# Mutating a minibinder against an MRH domain-containing protein

The target was an MRH domain-containing protein from Polysphondylium violaceum.

Target sequence (possibly one domain of the protein): MFKLSVTLSFVSLFVLYIYAQTSPDTCFFNSGKNYFDLSTFTNRSFFLFLGGSGTFYFNVCGPNVQCTQQLGYEVSACENPLADVNSYIDLGVLSKGTFSLLNETGSTGVVLSTPSLQKCPQGSGNITSNIVLLCKAGAYPQALYAQVTNPCLYELFLIGNDACPQ

Starting minibinder: NDEPITEDEAIKVLKEEQVLQKEINDDYKKLKSGELTEEEFQARLTGRMSPEEYAEFMVKVKKGREYIQSYLEPRQ

Structure prediction before any mutation:
């Protein structure tokens, strides 16, 4: 909230709070004794392929450029499906992402869970993406694989040093 | 064959799978657009990897994914 001033109205404060959650400054996560600075994962154009499904484009703590250009609003993740190569499916609206620990101690990494505006094809609610950030000391951020075990939940696996707690 | 997969081997095989999946997906798009016939698509598919090679590769991929999945399960 460094963008706040004492003279801002409650409406202006609320608007600035929303925008602060979509910036790299919100790429920090504290949970118990664990501190994560995930800034080395942001401003990247990650992609993963899943046979029979399509191509996933995503970013951490920021919009994915390909997704945002194709969908016309800021998203962190999308799919270009094989079933319709001219379409893009919203897998996570940038501003709605939340962090959680991958395990109880935070030793194995972090999950960024982001709901989308895309309705789930089965059941209620909207499609959600989980970007799973696996801790590996000394590792450069890299994408490993994607998994879709039900059509409402997309799991995108990354690995890197800064998914390890400080 | 029977040795546990290491973390570096898991990462390597998952990255190799990504290369293969990209190539298959690209050809599938060409099949749907009519740029490839079914026969051409099948020849490219088997030309990359025989069915036996693919089965062996997928055993390694499964081990790699299981290694990564161990990060998701609590130990204590």
């Amino acid at each position: 909230m460094f963008k706040l001033s004492v003279t801002l109205s409650f409406v202006s404060l609320f608007v600035l709070y929303i925008y602060a959650q979509t910036s790299p400054d919100t790429c920090f996560f504290n949970s118990g004794k664990n501190y994560f600075d995930l800034s080395t994962f942001t401003n990247r154009s990650f992609f993963l392929f899943l046979g029979g499904s399509g191509t996933f484009y995503f970013n951490v703590c920021g919009p994915n450029v390909q997704c945002t250009q194709q969908l016309g609003y800021e998203v962190s993740a999308c799919e270009n499906p094989l079933a319709d190569v001219n379409s893009y499916i919203d897998l996570g609206v940038l501003s709605k992402g939340t962090f959680s620990l991958l395990n109880e101690t935070g030793s194995t990494g972090v999950v960024l869970s982001t709901p989308s505006l895309q309705k789930c094809p089965q059941g209620s609610g909207n499609i959600t993406s989980n970007i799973v950030l696996l801790c590996k000391a000394g590792a450069y951020p890299q994408a490993l694989y994607a998994q879709v075990t039900n059509p409402c939940l997309y799991e995108l696996f990354l690995i890197g040093n800064d998914a390890c707690p400080q | 064959n029977d040795e546990p997969i290491t973390e570096d081997e898991a990462i390597k095989v998952l990255k190799e799978e990504q290369v293969l999946q990209k190539e298959i997906n690209d050809d599938y798009k060409k099949l749907k657009s009519g740029e490839l016939t079914e026969e051409e698509f099948q020849a490219r598919l088997t030309g990359r990897m025989s069915p036996e090679e693919y089965a062996e590769f997928m055993v390694k991929v499964k081990k790699g994914r299981e290694y990564i999945q161990s990060y998701l399960e609590p130990r204590q």

All structures and outcomes here were computed, not measured, and real binding may differ.

## Step 1: D8W + I68L

In the binder's first helix, D8 formed a salt bridge with target K136. In its third helix, I68 rested against target L134, Y145 and F157. The double mutant ranked lower, so the starting design remained the baseline.

W8 found no lasting partner, L68 traded target F157 for L144, and binder I11 lost touch with K136. Either the missing charge pair or the altered packing could have been responsible.

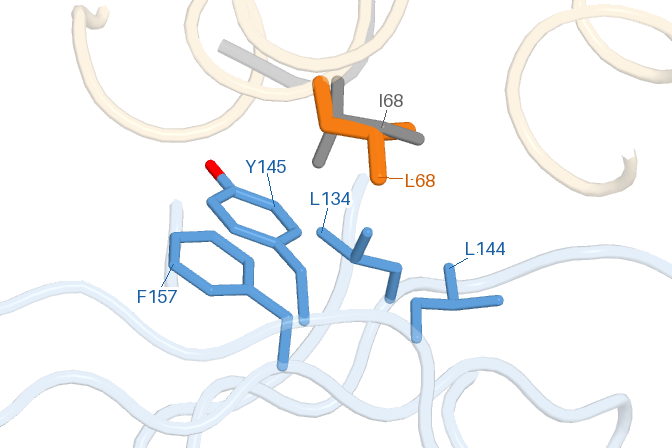
I68L, with the old side chain in gray, the new one in orange, and target L134, L144, Y145 and F157 in blue. Only one of the repeated predictions is pictured each time, with dashes for its possible hydrogen bonds; a bond that most other predictions lack is treated as absent in the text.

## Step 2: E7R

Binder E7, in helix 1, also formed a salt bridge with target K136. Arginine here sharply reduced predicted binding and was dropped.

The binder could no longer be placed reliably on the target. Reversing the charge probably turned an attraction to the lysine into repulsion.

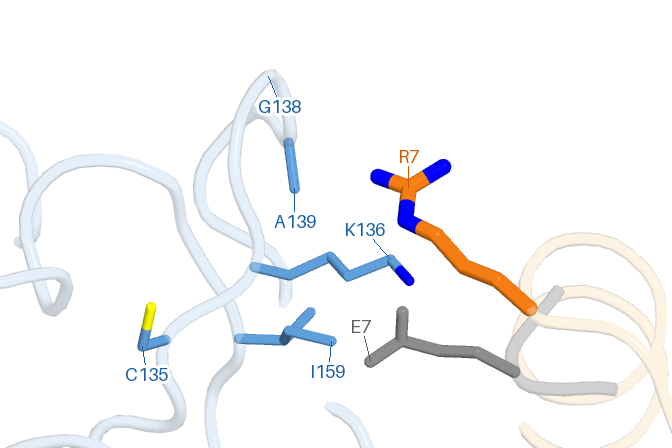
E7R beside target C135, K136, G138, A139 and I159.

## Step 3: K15E + L72V

K15 in binder helix 1 only grazed target Q142 and A143, while L72 in helix 3 lay against target L102 and F157. Predicted binding was essentially unchanged, and the baseline stayed.

E15 settled against Q142 with a hydrogen bond, while the shorter V72 kept L102 but lost F157. A gain may have offset a loss, or neither mattered much.

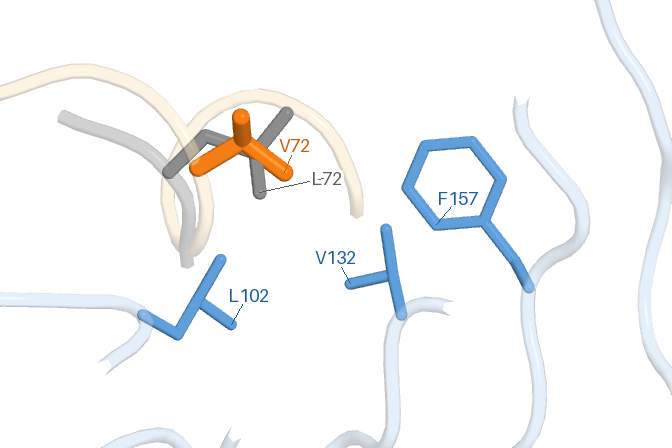
L72V with target L102, V132 and F157.

## Step 4: Q18E

Midway along binder helix 1, Q18 leaned on the target strand carrying L48 and F49 and hydrogen-bonded to the F49 backbone. The mutant ranked far lower and was discarded.

No dependable binding arrangement emerged. Glutamate has nearly the shape of glutamine, but its charged side chain cannot donate a hydrogen bond and is costly to remove from water. Either property could have made it a poor partner for this strand.

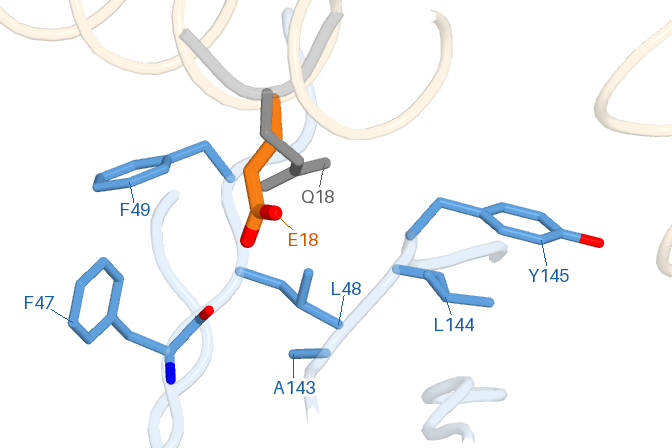
Q18E overlaid on the baseline's pose, with target F47, L48, F49, A143, L144 and Y145.

## Step 5: T6S + K29R

Binder T6 sat in a loop with no consistent target contact, and K29, late in helix 1, touched target L82 and V85. Together the mutations improved predicted binding, and both entered the baseline.

S6 remained unengaged. R29 kept the lysine's contacts and added hydrogen bonds to the side chain and backbone of target N80. That made position 29 the likelier source of the gain, but it was not changed alone, and the new bonds were not necessarily the cause.

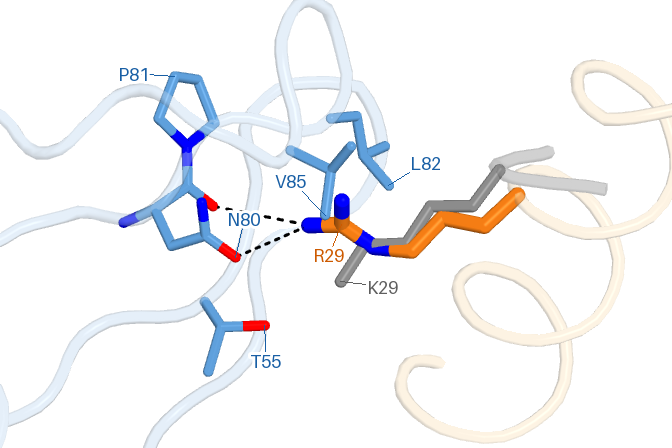
K29R among target T55, N80, P81, L82 and V85.

## Step 6: Q21N + K32F

In helix 1 of the new baseline, Q21 touched target F49 and hydrogen-bonded to the backbone of G51. Binder K32 bonded to the backbone of target A83. This pair ranked higher and was carried forward.

The shorter N21 bonded to the F49 backbone and nestled against F49 and G51, while F32 met target L82. Nearby, binder Q18 gained packing against F49, and binder N25 gained hydrogen bonds to the backbone of target L50 and G52. A closer fit along this stretch and the added hydrophobic contact may both have helped.

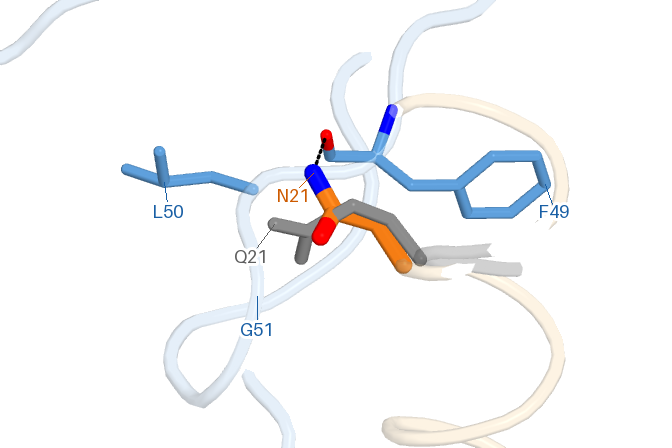
Q21N next to target F49, L50 and G51.

## Step 7: E7Q + N25K

Binder E7 lay against target K136 in a salt bridge, and binder N25 touched target L82 while bonding to the backbone of L50 and G52. Predicted binding was greatly reduced, so neither mutation was kept.

Q7 still touched K136, with a hydrogen bond replacing the charge pair. K25 reached target F49 and L82 but lost the backbone bonds, and binder N21, Y28 and F32 parted from target G51, G52 and L82, respectively. The long lysine may have disturbed a close fit, though its effect could not be separated from that of neutralizing E7.

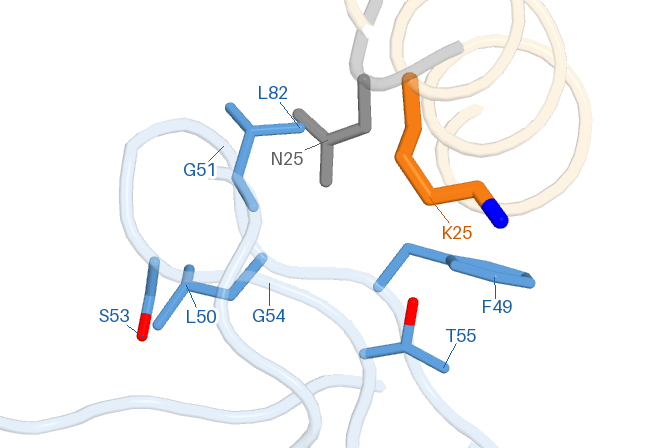
N25K with target F49, L50, G51, S53, G54, T55 and L82.

## Step 8: R29L

Binder R29 hydrogen-bonded to target N80 and lay across L82 and V85. With leucine there, the design ranked about level, and R29 was retained.

L29 kept only the L82 contact. The bond to N80 therefore seemed dispensable, which made it a doubtful explanation for the gain in step 5.

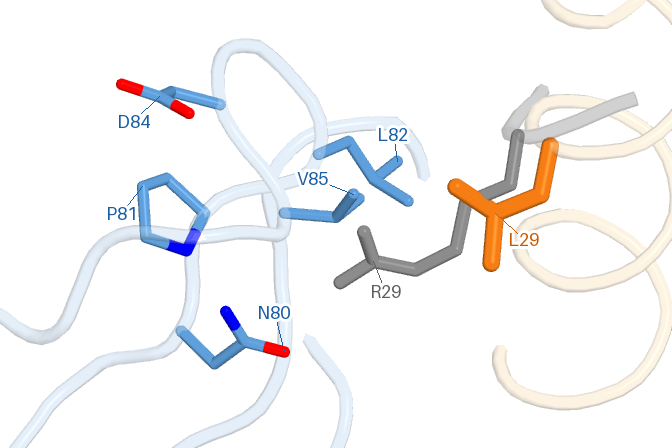
R29L near target N80, P81, L82, D84 and V85.

## Step 9: I11T + L14Y

On binder helix 1, I11 fitted against target K136, L144 and I159, and L14 met target Y145. The variant ranked far below the baseline and was set aside.

Its placement was too uncertain to read contacts from. Threonine would offer less hydrophobic surface, and tyrosine might crowd the space beside Y145, so either could have spoiled the fit.

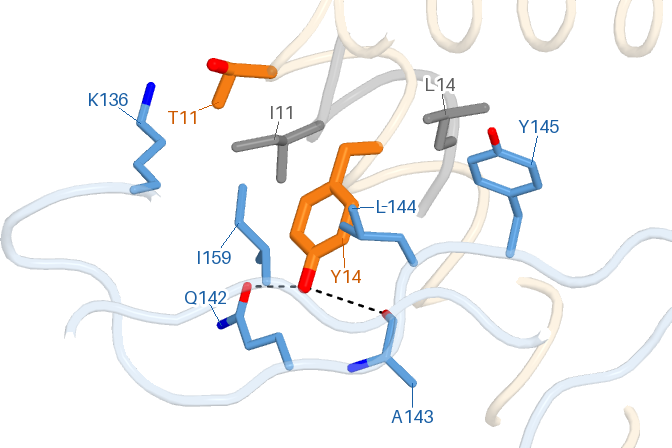
I11T + L14Y with target K136, Q142, A143, L144, Y145 and I159.

## Step 10: L72R

In binder helix 3, L72 made hydrophobic contact with target L102 and F157. Predicted binding improved with arginine, which joined the baseline.

R72 gave up F157 but stayed against L102 and formed a salt bridge with target E155. In the binder's tail, the E73 backbone gained a hydrogen bond to target N103, and R75 reached target T108. Arginine probably suited this mixed surface because its carbon chain could cover the leucine while its charged tip met the glutamate.

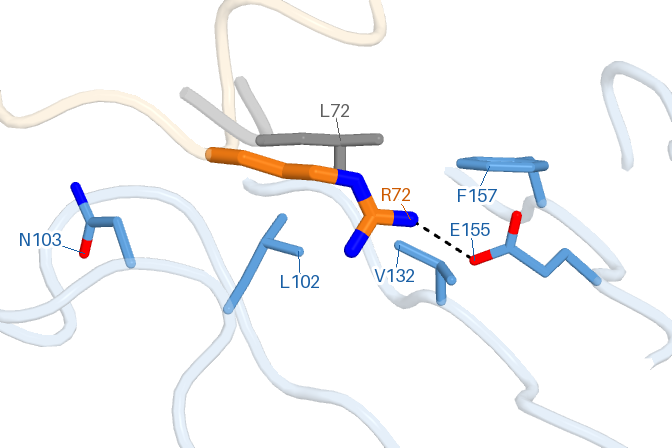
L72R beside target L102, N103, V132, E155 and F157.

## Step 11: R29D + R72I

Binder R29 engaged target N80, L82 and V85, while R72 touched target L102 and paired with E155. Replacing both arginines reduced predicted binding, and the baseline held.

D29 only brushed L82 and V85, and I72 kept L102 without the salt bridge. Binder Y71 gained a hydrogen bond to the target C135 backbone but left L102, and binder Q69 and E73 lost their bonds to target Y145 and N103. Given step 10, losing the E155 pairing was a plausible cause, although aspartate beside hydrophobic residues may also have hurt.

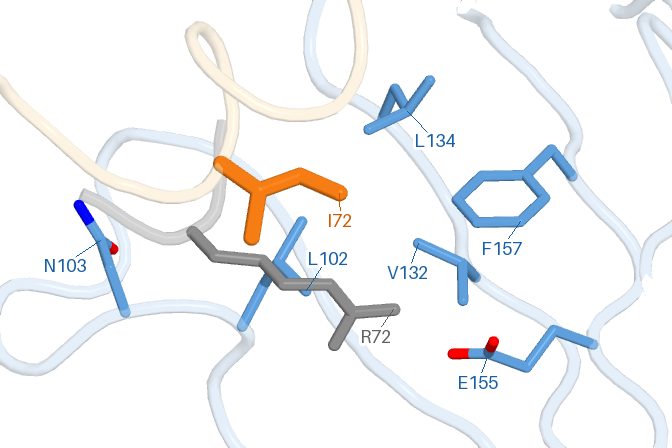
R72I with target L102, N103, V132, L134, E155 and F157.

## Step 12: Q69M

Q69, in binder helix 3, hydrogen-bonded to target Y145. Methionine left predicted binding about the same and was not adopted.

M69 made only glancing contact with target Y145 and Q147, suggesting that the original hydrogen bond had contributed little.

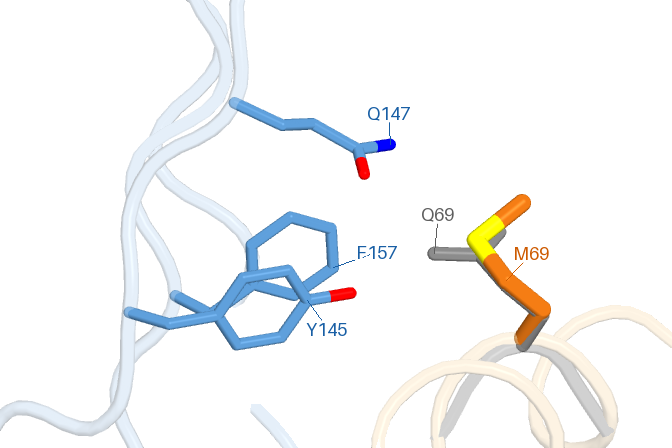
Q69M near target Y145, Q147 and F157.

## Step 13: I11Y + R29T

Binder I11 sat against target K136, L144 and I159, and R29 against target N80, L82 and V85. The ranking hardly moved, leaving the baseline in place.

Y11 kept the same partners, while T29 scarcely reached L82. Binder L14, K15 and I68 gained contact with target L144, and binder E7 lost its packing against K136, though not its salt bridge. Position 11 apparently had room for a ring, but the extra contacts brought no net benefit in this pair.

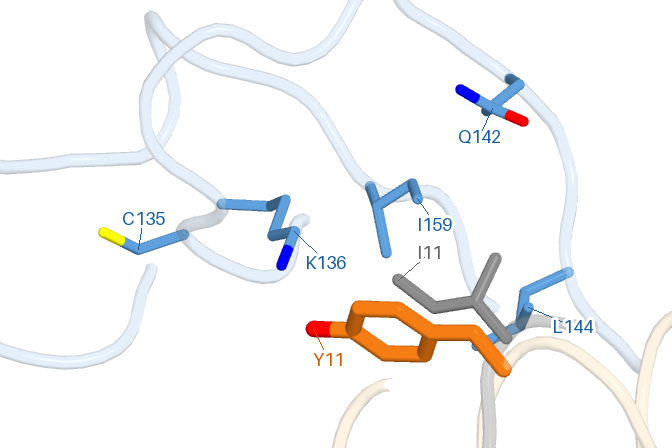
I11Y among target C135, K136, Q142, L144 and I159.

## Step 14: R29Y + P74A

Binder R29 bonded to target N80 and touched L82 and V85, while P74, in the tail, skimmed target N103. This variant ranked alongside the baseline and was not carried forward.

Y29 covered L82 and V85 without the N80 bond. The A74 backbone took over the hydrogen bond to N103 from binder E73, and binder R75 left target T108. The tail seemed able to rearrange its contacts at little cost.

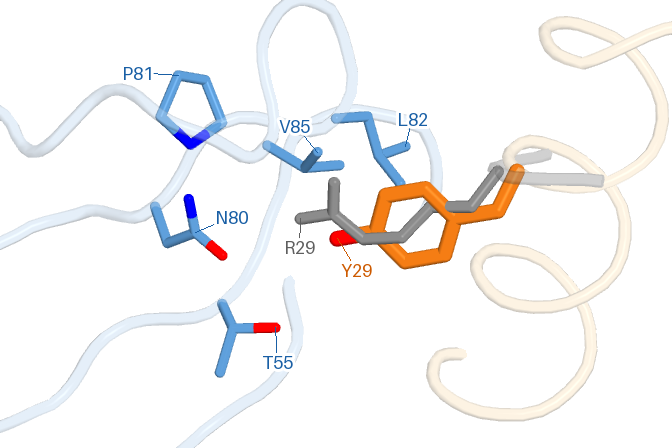
R29Y with target T55, N80, P81, L82 and V85.

## Step 15: I11F + K22W

Binder I11 contacted target K136, L144 and I159, and K22, farther along helix 1, rested on target F49. There was no clear change in predicted binding, so the baseline stood.

Both aromatic residues kept their predecessors' partners. Binder L14, K15 and I68 again picked up target L144, while binder R29 and Q69 lost their hydrogen bonds to target N80 and Y145. The added bulk appeared to be tolerated without being useful.

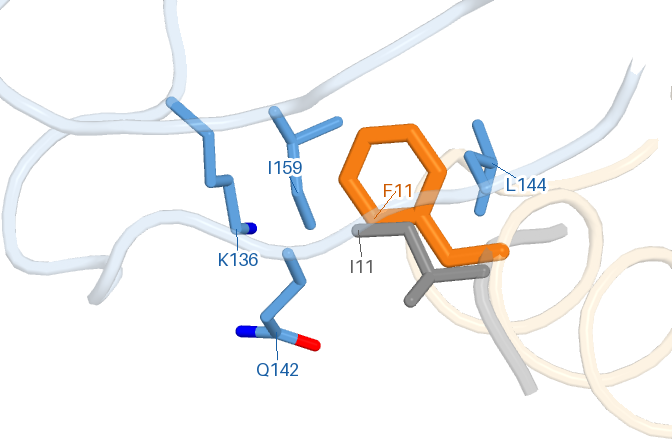
I11F beside target K136, Q142, L144 and I159.

## Step 16: I68K + R72F

In binder helix 3, I68 lay on target L134, Y145 and F157, and R72 touched target L102 and paired with E155. The combination ranked far lower and was rejected.

The prediction gave no trustworthy arrangement of the complex. Lysine would put a charge on a hydrophobic patch, and phenylalanine could not form the salt bridge. Both were plausible penalties, but their shares could not be told apart.

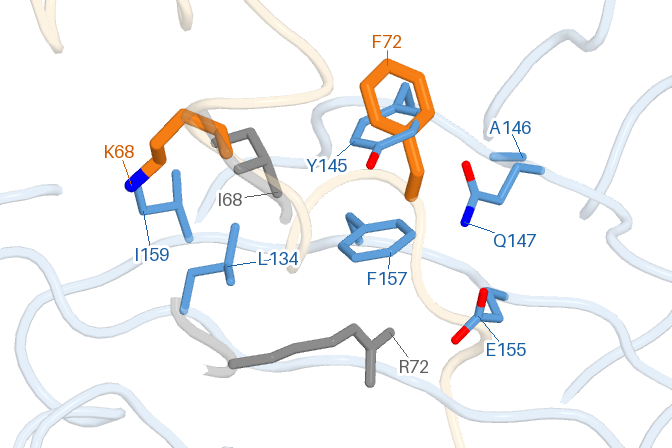
I68K + R72F overlaid on the baseline's pose, with target L134, Y145, A146, Q147, E155, F157 and I159.

## The final design

The best design was the baseline set in step 10. It carried T6S + Q21N + K29R + K32F + L72R and ranked far higher than the start, with a confidently predicted interface.

Final sequence: NDEPISEDEAIKVLKEEQVLNKEINDDYRKLFSGELTEEEFQARLTGRMSPEEYAEFMVKVKKGREYIQSYREPRQ

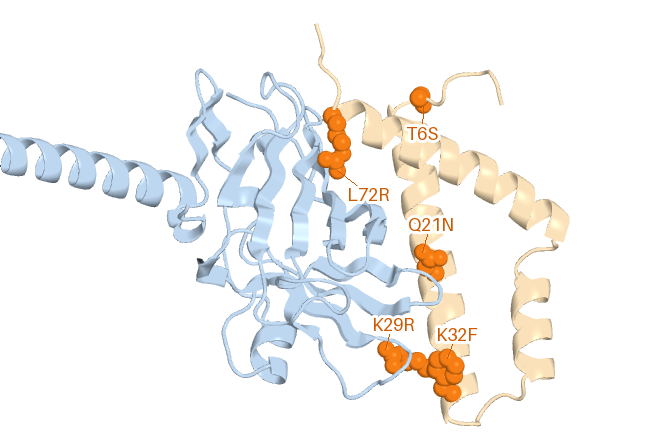
The final complex, with the target in pale blue, the binder in pale orange and the side chains that differ from the start as orange spheres.

## What this target wants from a binder

The predictions favored complementary charges around a hydrophobic patch. The preferred pairings were glutamate at binder position 7 with target K136, perhaps supported by aspartate at 8, and arginine at 72 with target E155. Hydrophobic side chains at binder positions 11, 14 and 68 covered target L134, L144, Y145, F157 and I159, and position 11 also accepted aromatic rings.

Along the target backbone from F49 to G54, the predictions favored neutral amides that could form hydrogen bonds: glutamine at binder position 18 and asparagine at 21 and 25. N21 arrived together with F32, which met target L82, so those two shared the credit. Position 29 was permissive, with leucine, threonine and tyrosine variants all ranking near arginine, and the changes tried at 15, 22, 69 and 74 made little net difference.

The clearest things to avoid were a positive charge at position 7 and a negative one at 18, each of which greatly reduced predicted binding on its own. Paired mutations also argued, less decisively, against lysine at 25 or 68, threonine at 11 with tyrosine at 14, and giving up the salt bridges to target K136 or E155.